# Mutating a nanobody against a DUF2283 domain

The target is a DUF2283 domain-containing protein from Actinomycetota.

Target sequence: MTLTLGGITFDRVVYDADGDVLYLHVGDPSTAVEFEGVPEGHHVRYAVDGSLVGITLLSPKWLLEHDGEIVLTLPERTIRATDLRPVLAAV

Starting nanobody, numbered sequentially rather than by an antibody scheme: QVQLVESGGGLVQPGGRLRLSCAASGFSKKPTYVQWYRQSPGTERELVAAIDVHMDGDDYGDSVKGRFTISRDNAKTTVYLEMNSLKPEDTATYYCSAHDFIPFYWGRGTQVTVSS

Folding the sequences together gives this model.
């Protein structure tokens, strides 16, 4: 399964429904050399060339239900997600 | 009732070490993602380290990578932050945070002071 956010296609997609945590990564996790938090509380990972290669979304199901969107504020852009239903698989 | 209690802070000399503990209670299940943040005087909270309880993944902020280690006790809901080669720049209040479906639970913090 893949997921595209902010023009980036993540090919490692893992949702932990117990904690409502979504883990996204591009390719090999070992390529990430930076690990930072964004103002909204989510975490991001960058490769050595500065490309965004990982995102950890905290409470994505809760945020979509209560706010209608998930926002990540990065230094040079803002990523918004409004529909993660295929990944969150609500039954 | 959900509670997080940090402990293990103190005053150490540069180059010293400390081990912080974050004890979690009141969760209906083990927290999935546990994090350490710190806040230095006059700054915003900084993400220090995080551990994914289910996938055993750990990550570190650049300023502490290679010096700090996050770990957990599988038999208890306790997460540790082992801090080595401490520097004056590491002086801060350290907070653990745990995530359980509802956004963020925070402890009260434990003070770490590295004095030259």
């Amino acid at each position: 399964m893949t997921l595209t956010l902010g023009g980036i296609t993540f090919d490692r997609v893992v949702y932990d429904a117990d904690g409502d945590v979504l883990y996204l990564h591009v390719g090999d996790p070992s390529t990430a050399v930076e690990f930072e938090g964004v103002p909204e509380g989510h975490h991001v990972r960058y490769a050595v060339d500065g490309s965004l290669v990982g995102i950890t979304l905290l409470s994505p199901k809760w945020l979509l239900e209560h706010d209608g969107e998930i926002v990540l504020t990065l230094p040079e852009r803002t990523i918004r997600a409004t529909d993660l239903r295929p990944v969150l698989a609500a039954v | 009732q959900v509670q997080l209690v940090e402990s293990g802070g103190g005053l150490v000399q540069p180059g010293g070490r400390l081990r912080l503990s974050c004890a979690a209670s009141g969760f209906s299940k083990k927290p999935t993602y546990v994090q350490w943040y710190r806040q230095s005087p006059g700054t915003e909270r900084e993400l220090v380290a995080a551990i994914d309880v289910h996938m055993d993944g750990d990550d570190y902020g650049d300023s502490v990578k290679g010096r700090f280690t996050i770990s957990r006790d599988n038999a208890k809901t306790t997460v540790y932050l082992e801090m080595n080669s401490l520097k004056p720049e590491d002086t801060a209040t350290y907070y653990c945070s745990a995530h359980d479906f509802i956004p963020f639970y925070w402890g009260r913090g434990t003070q770490v002071t590295v004095s030259s």

All structures and outcomes here are computed predictions of the interface, and none has been checked by experiment.

## M55→V

What happens when M55, in the binder's CDR2, becomes valine?

Result: A predicted loss. Methionine rests against target Y23, whereas the valine candidate has no reliable docked position. A short, branched side chain may lack the reach needed here. The starting design remains the template, the best so far.

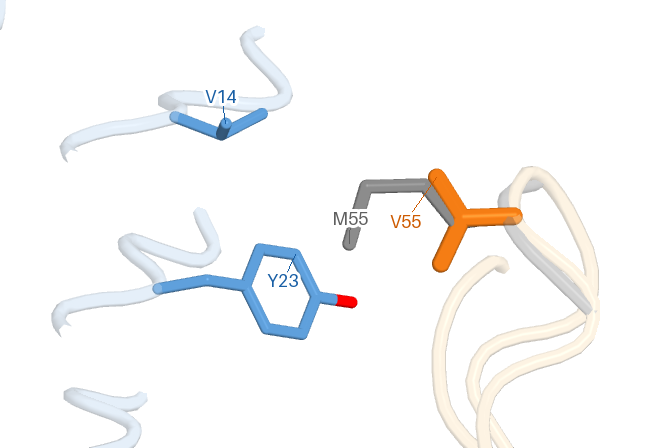
M55→V is overlaid on the template's pose near target V14 and Y23, with the old side chain gray, the new one orange and target residues blue. These views use one predicted model apiece and draw its polar contacts as dashes; the text follows the consensus of the predictions, so the two can differ.

## Y33→F, D52→N, H54→S and G57→I

How does one CDR1 mutation fare alongside three in CDR2?

Result: The candidate outperforms in silico and becomes the template. Binder D52 sits close to the like-charged target D16, while neutral N52 hydrogen-bonds to both D16 and Y23, plausibly relieving repulsion. S54 preserves the histidine's bond to D16, I57 adds contact with target Y23, and M55 now lies against D16. F33 gives up the tyrosine's hydrogen bond to target H43 but nestles against V21, H43 and L58. No mutation can be credited alone.

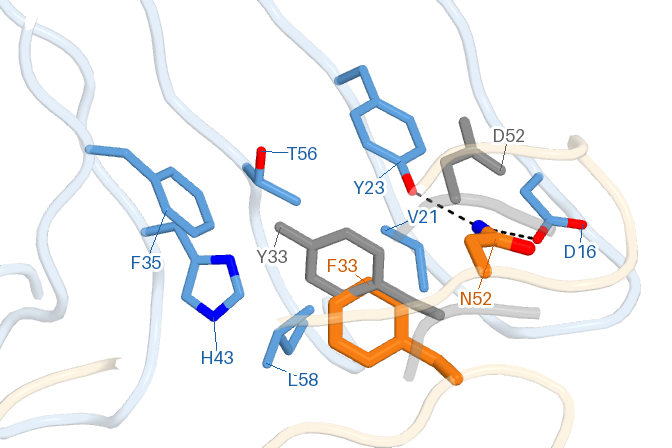
Y33→F and D52→N are shown with target D16, V21, Y23, H43 and L58.

## M55→R

Does arginine suit a binder position next to the acidic target D16?

Result: It is strongly disfavored by the calculation, and M55 stays. Methionine's contact with D16 gives way to an uncertain binding mode, so complementary charge is evidently not enough.

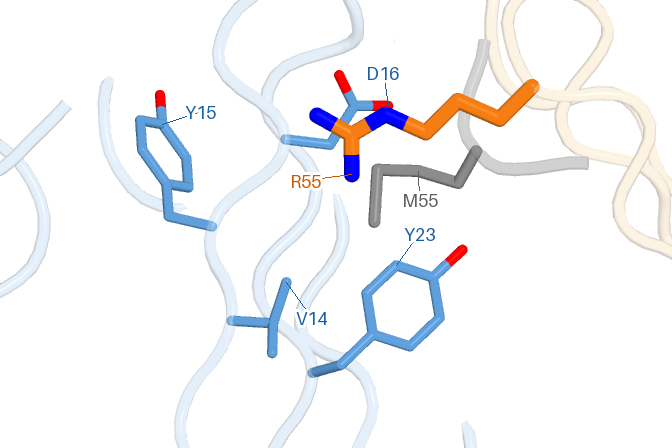
M55→R is overlaid on the template's pose beside target V14, Y15, D16 and Y23.

## F33→L, A50→L, S54→R and P103→I

What follows from mutating all three binder loops together?

Result: A large predicted loss, leaving the template unchanged. In the template, F33 covers target V21, H43 and L58, A50 grazes F35 and H43, S54 bonds to D16, and P103 meets W62. The candidate cannot be placed with confidence, so the responsible mutation is unknown.

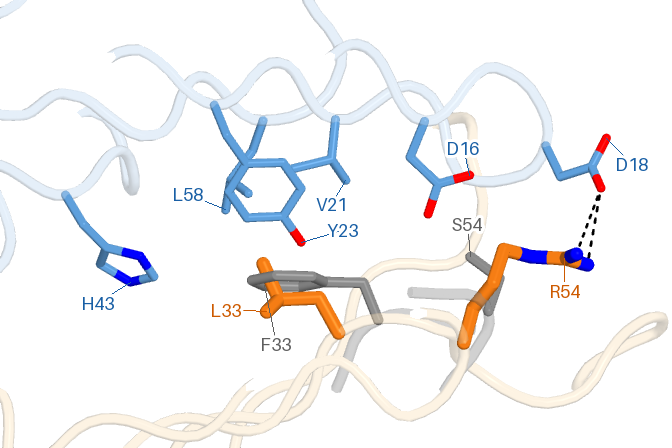
F33→L and S54→R appear with target D16, D18, V21, Y23, H43 and L58.

## I102→V

Does trimming a methyl group from this binder CDR3 residue matter?

Result: The calculation sees essentially no difference. Both side chains touch W62 on the target's helix, suggesting that the extra carbon contributes little. The template keeps I102.

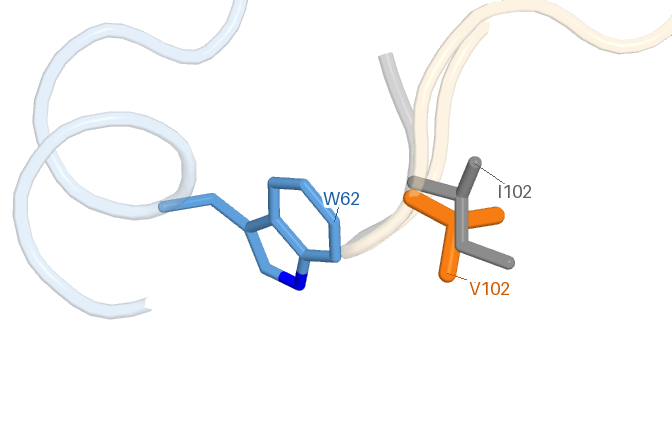
I102→V is shown beside target W62.

## F101→R

What if an aromatic residue in the binder's CDR3 becomes positively charged?

Result: The mutation is predicted to improve binding and is carried forward. The backbone hydrogen bond from F101 to target W62 disappears, and R101 only brushes S59 and W62, while binder K29 gains a salt bridge to target D18. Positive charge may suit this acidic neighborhood, but arginine's own contacts do not explain the gain.

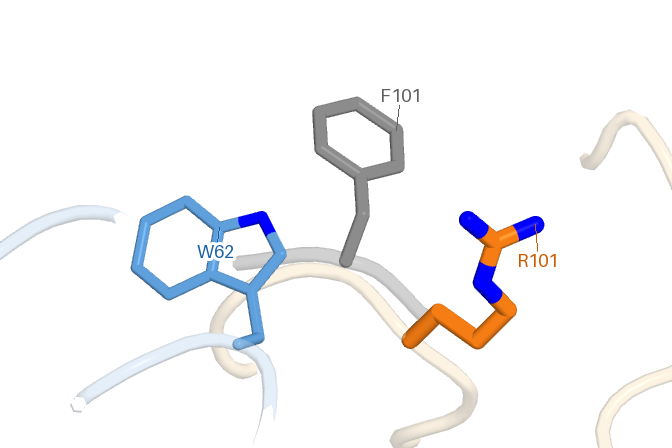
F101→R is shown beside target W62.

## I102→G

What does removing the side chain at binder position 102 do?

Result: A predicted gain, and a new template. Isoleucine by now only skims target S59 and W62, whereas glycine forms a backbone hydrogen bond to S59. Its small size and flexibility probably let the loop approach more closely. The gain comes despite lost contacts between binder H99 and target D20, and binder F104 and target G41.

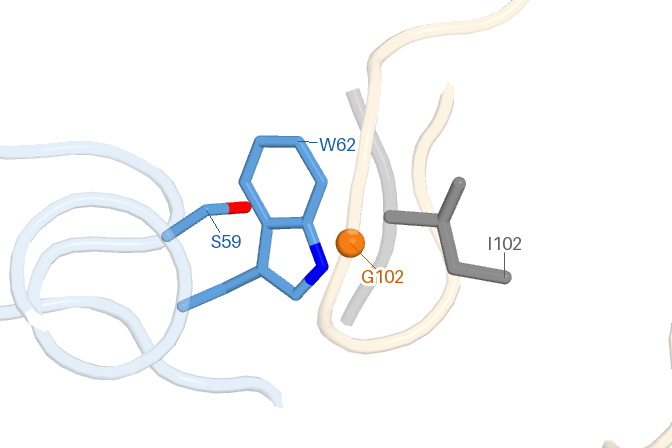
I102→G is shown with target S59 and W62.

## H99→F

How does a nonpolar ring compare with histidine in the binder's CDR3?

Result: Phenylalanine is favored by the calculation and joins the template. H99 hydrogen-bonds to target S59 and the G19 backbone, while F99 instead lies against V21, L58 and S59. Covering the hydrophobic V21 and L58 seems to be worth more than those bonds.

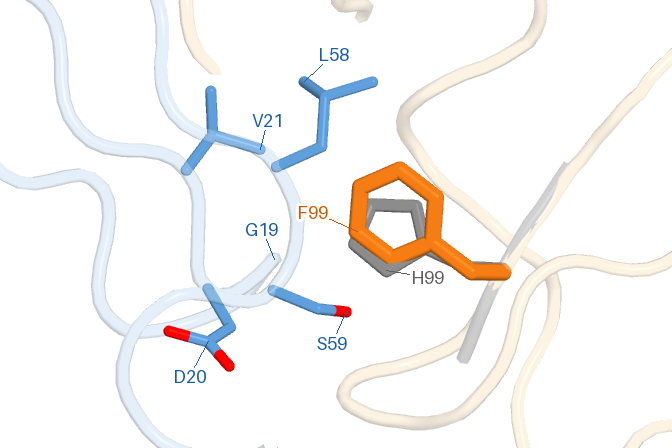
H99→F is shown among target G19, D20, V21, L58 and S59.

## R101→K

Can lysine stand in for arginine at binder position 101?

Result: The two perform about equally in silico, and R101 stays. In the current template, arginine runs along target D18, G19 and D20. Lysine retains the contacts with the aspartates, suggesting that either long, positive side chain suits this loop.

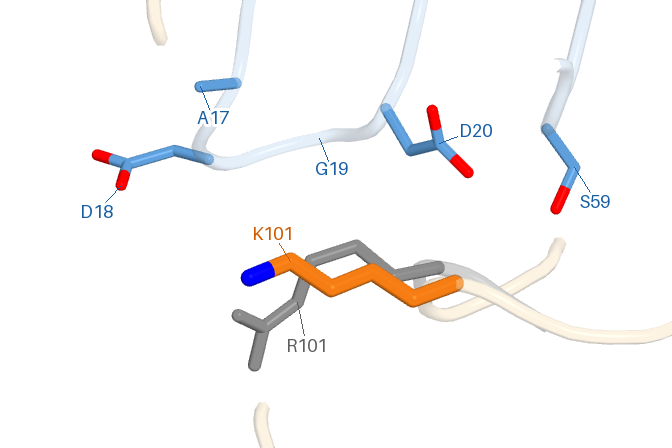
R101→K appears with target A17, D18, G19, D20 and S59.

## F33→D, S54→T, G102→S and P103→L

How does the binder respond to this set of mutations across its loops?

Result: The candidate underperforms badly in silico and is set aside. With no dependable pose, the template's contacts with target D16, S59 and W62 cannot be confirmed. Replacing F33 with a charge beside hydrophobic target V21 and L58 looks costly, but that mutation is not tested alone.

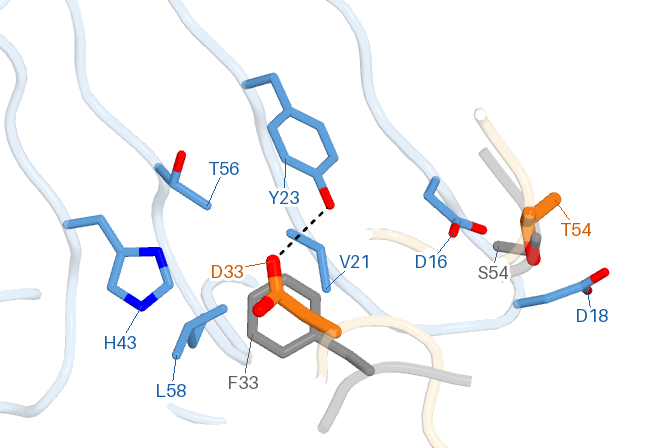
F33→D and S54→T appear with target D16, D18, V21, Y23, H43, T56 and L58.

## P103→F

What does an aromatic ring do where the binder's proline meets target W62?

Result: It is predicted to impair binding, so P103 remains. Phenylalanine still touches W62, but binder R101 leaves target D18, G19 and D20 for W62 as well. Proline's rigidity may hold CDR3 in a shape that keeps arginine by the acidic loop.

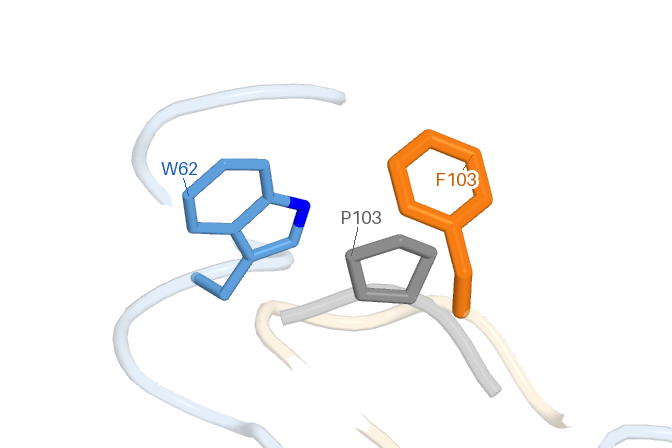
P103→F is shown beside target W62.

## N52→D, V53→T, M55→R and D58→T

What comes of reworking the binder's CDR2 at these positions?

Result: The calculation heavily disfavors the candidate, and the template stands. D52 keeps the hydrogen bond to target Y23 but loses the one to D16. R55 touches Y23 rather than D16, and binder I57 loses its contact with Y23. Binder positions 53 and 58 make no lasting contact before or after. Restored charge repulsion and the arginine that fared poorly alone are both plausible causes.

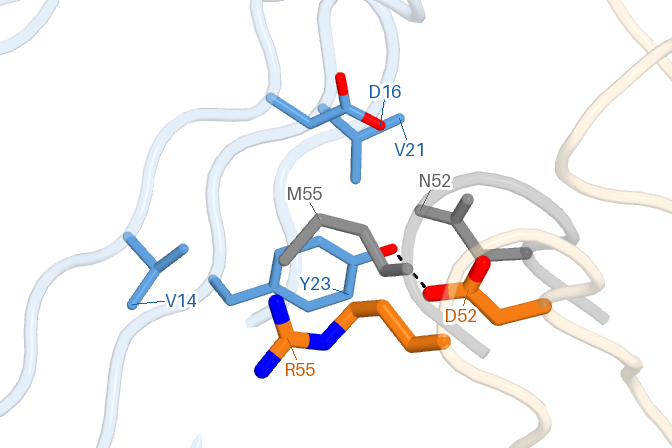
N52→D and M55→R are shown with target V14, D16, V21 and Y23.

## G102→E

How does glutamate behave in place of the binder's glycine?

Result: A predicted loss, so G102 is retained. E102 reaches target W62 but forfeits the backbone bond to S59, and binder R101 lets go of target D18, G19 and D20. Bulk, charge or both may displace the loop.

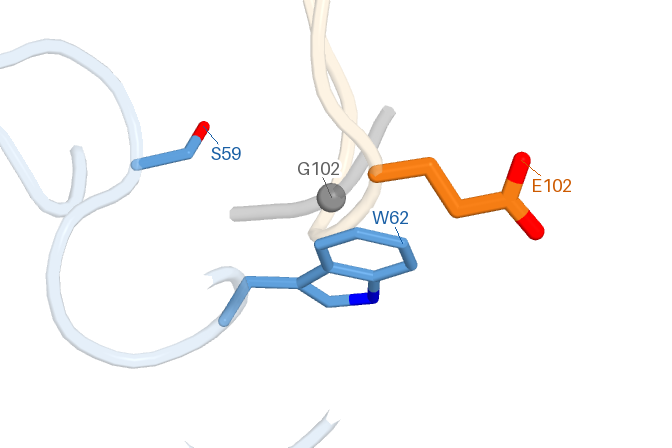
G102→E is shown with target S59 and W62.

## F99→Y

What does adding a hydroxyl to the binder's F99 do?

Result: Tyrosine underperforms in silico, and F99 stays. Y99 hydrogen-bonds to the backbone of target G19 and D20 and still touches S59, but loses V21 and L58. As with histidine, polar bonds appear to be a poor exchange for hydrophobic contact here.

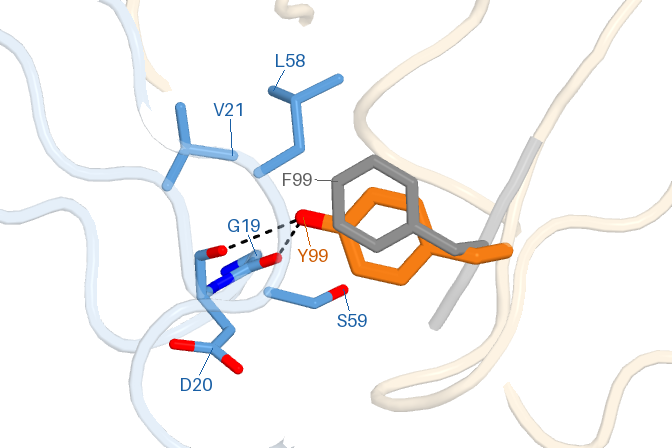
F99→Y is shown among target G19, D20, V21, L58 and S59.

## G102→V

Does a small hydrophobic side chain suit binder position 102?

Result: Valine is disfavored by the calculation, and glycine remains. Contact with target W62 replaces the backbone bond to S59. Binder F99 also loses target V21, and R101 loses D18 and G19, so even an uncharged side chain seems to unsettle its neighbors.

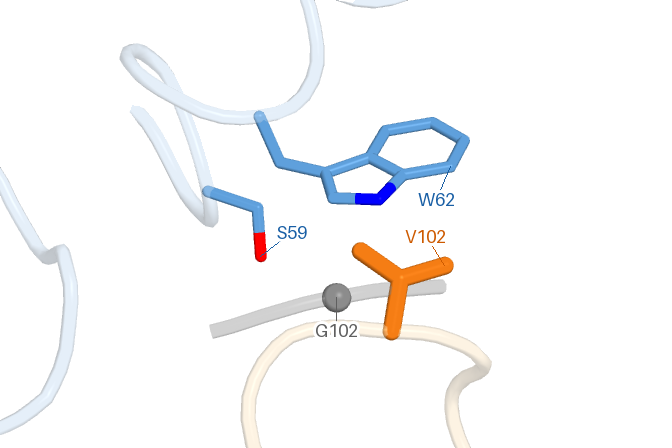
G102→V is shown with target S59 and W62.

## D59→F

What if the binder's CDR2 aspartate beside target F35 becomes aromatic?

Result: The mutation is predicted to impair binding severely and is dropped. D59 touches F35 and forms a salt bridge with target R45. F59 contacts F35 and Y23 but cannot pair with R45, and binder I57 loses Y23. The charge pair probably anchors this side of the interface.

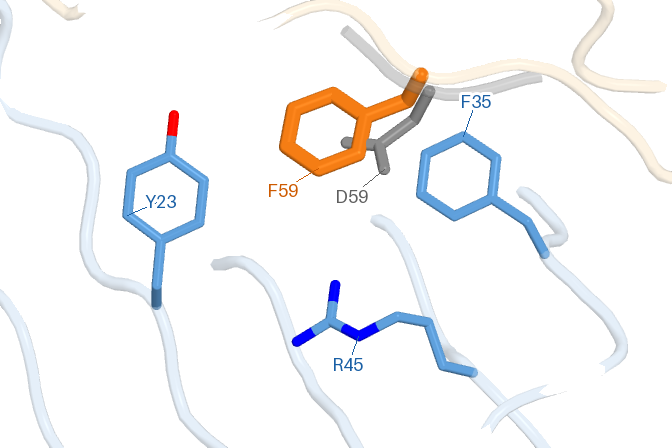
D59→F is shown with target Y23, F35 and R45.

## G102→L

How does leucine compare with glycine at binder position 102?

Result: The candidate shows a predicted loss, and the template keeps G102. Leucine reaches target W62 and L63, but the bond to S59 goes, as do the contacts of binder F99 with target V21 and of R101 with D18 and G19. Extra contact with the helix again appears to cost the loop its fit.

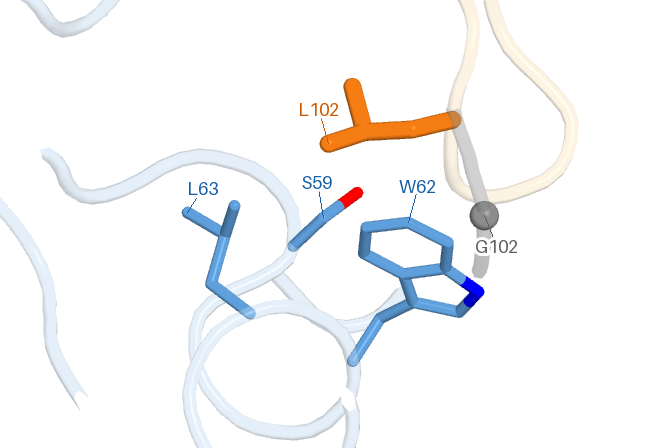
G102→L is shown with target S59, W62 and L63.

## What the predictions favor against this target

The best design carries Y33→F, D52→N, H54→S, G57→I, H99→F, F101→R and I102→G. It far outperforms the starting nanobody in silico, with a confidently modelled interface.

Final sequence: QVQLVESGGGLVQPGGRLRLSCAASGFSKKPTFVQWYRQSPGTERELVAAINVSMDIDDYGDSVKGRFTISRDNAKTTVYLEMNSLKPEDTATYYCSAFDRGPFYWGRGTQVTVSS

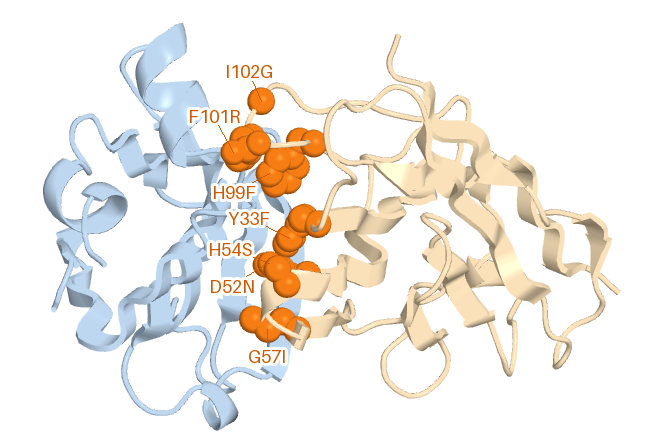
The final complex shows the target in pale blue and the binder in pale orange, with side chains that differ from the start as orange spheres.

The predictions favor nonpolar rings over target V21 and L58. Binder F99 does better there than histidine or tyrosine, and F33 covers the same patch, although its contribution is never isolated.

Around target D16 and Y23, the favored binder combination offers neutral hydrogen bonds from N52 and S54, with nonpolar contact from M55 and I57. Charge pairing is favored elsewhere: binder D59 with target R45, and binder K29 with target D18, alongside arginine or lysine at binder position 101. In CDR3, glycine at 102 lets the backbone reach target S59, while proline at 103 meets W62.

On the binder, the calculations argue against valine or arginine at 55, phenylalanine at 59 or 103, polar rings at 99, and side chains at 102 that trade the backbone bond to target S59 for contact with the helix.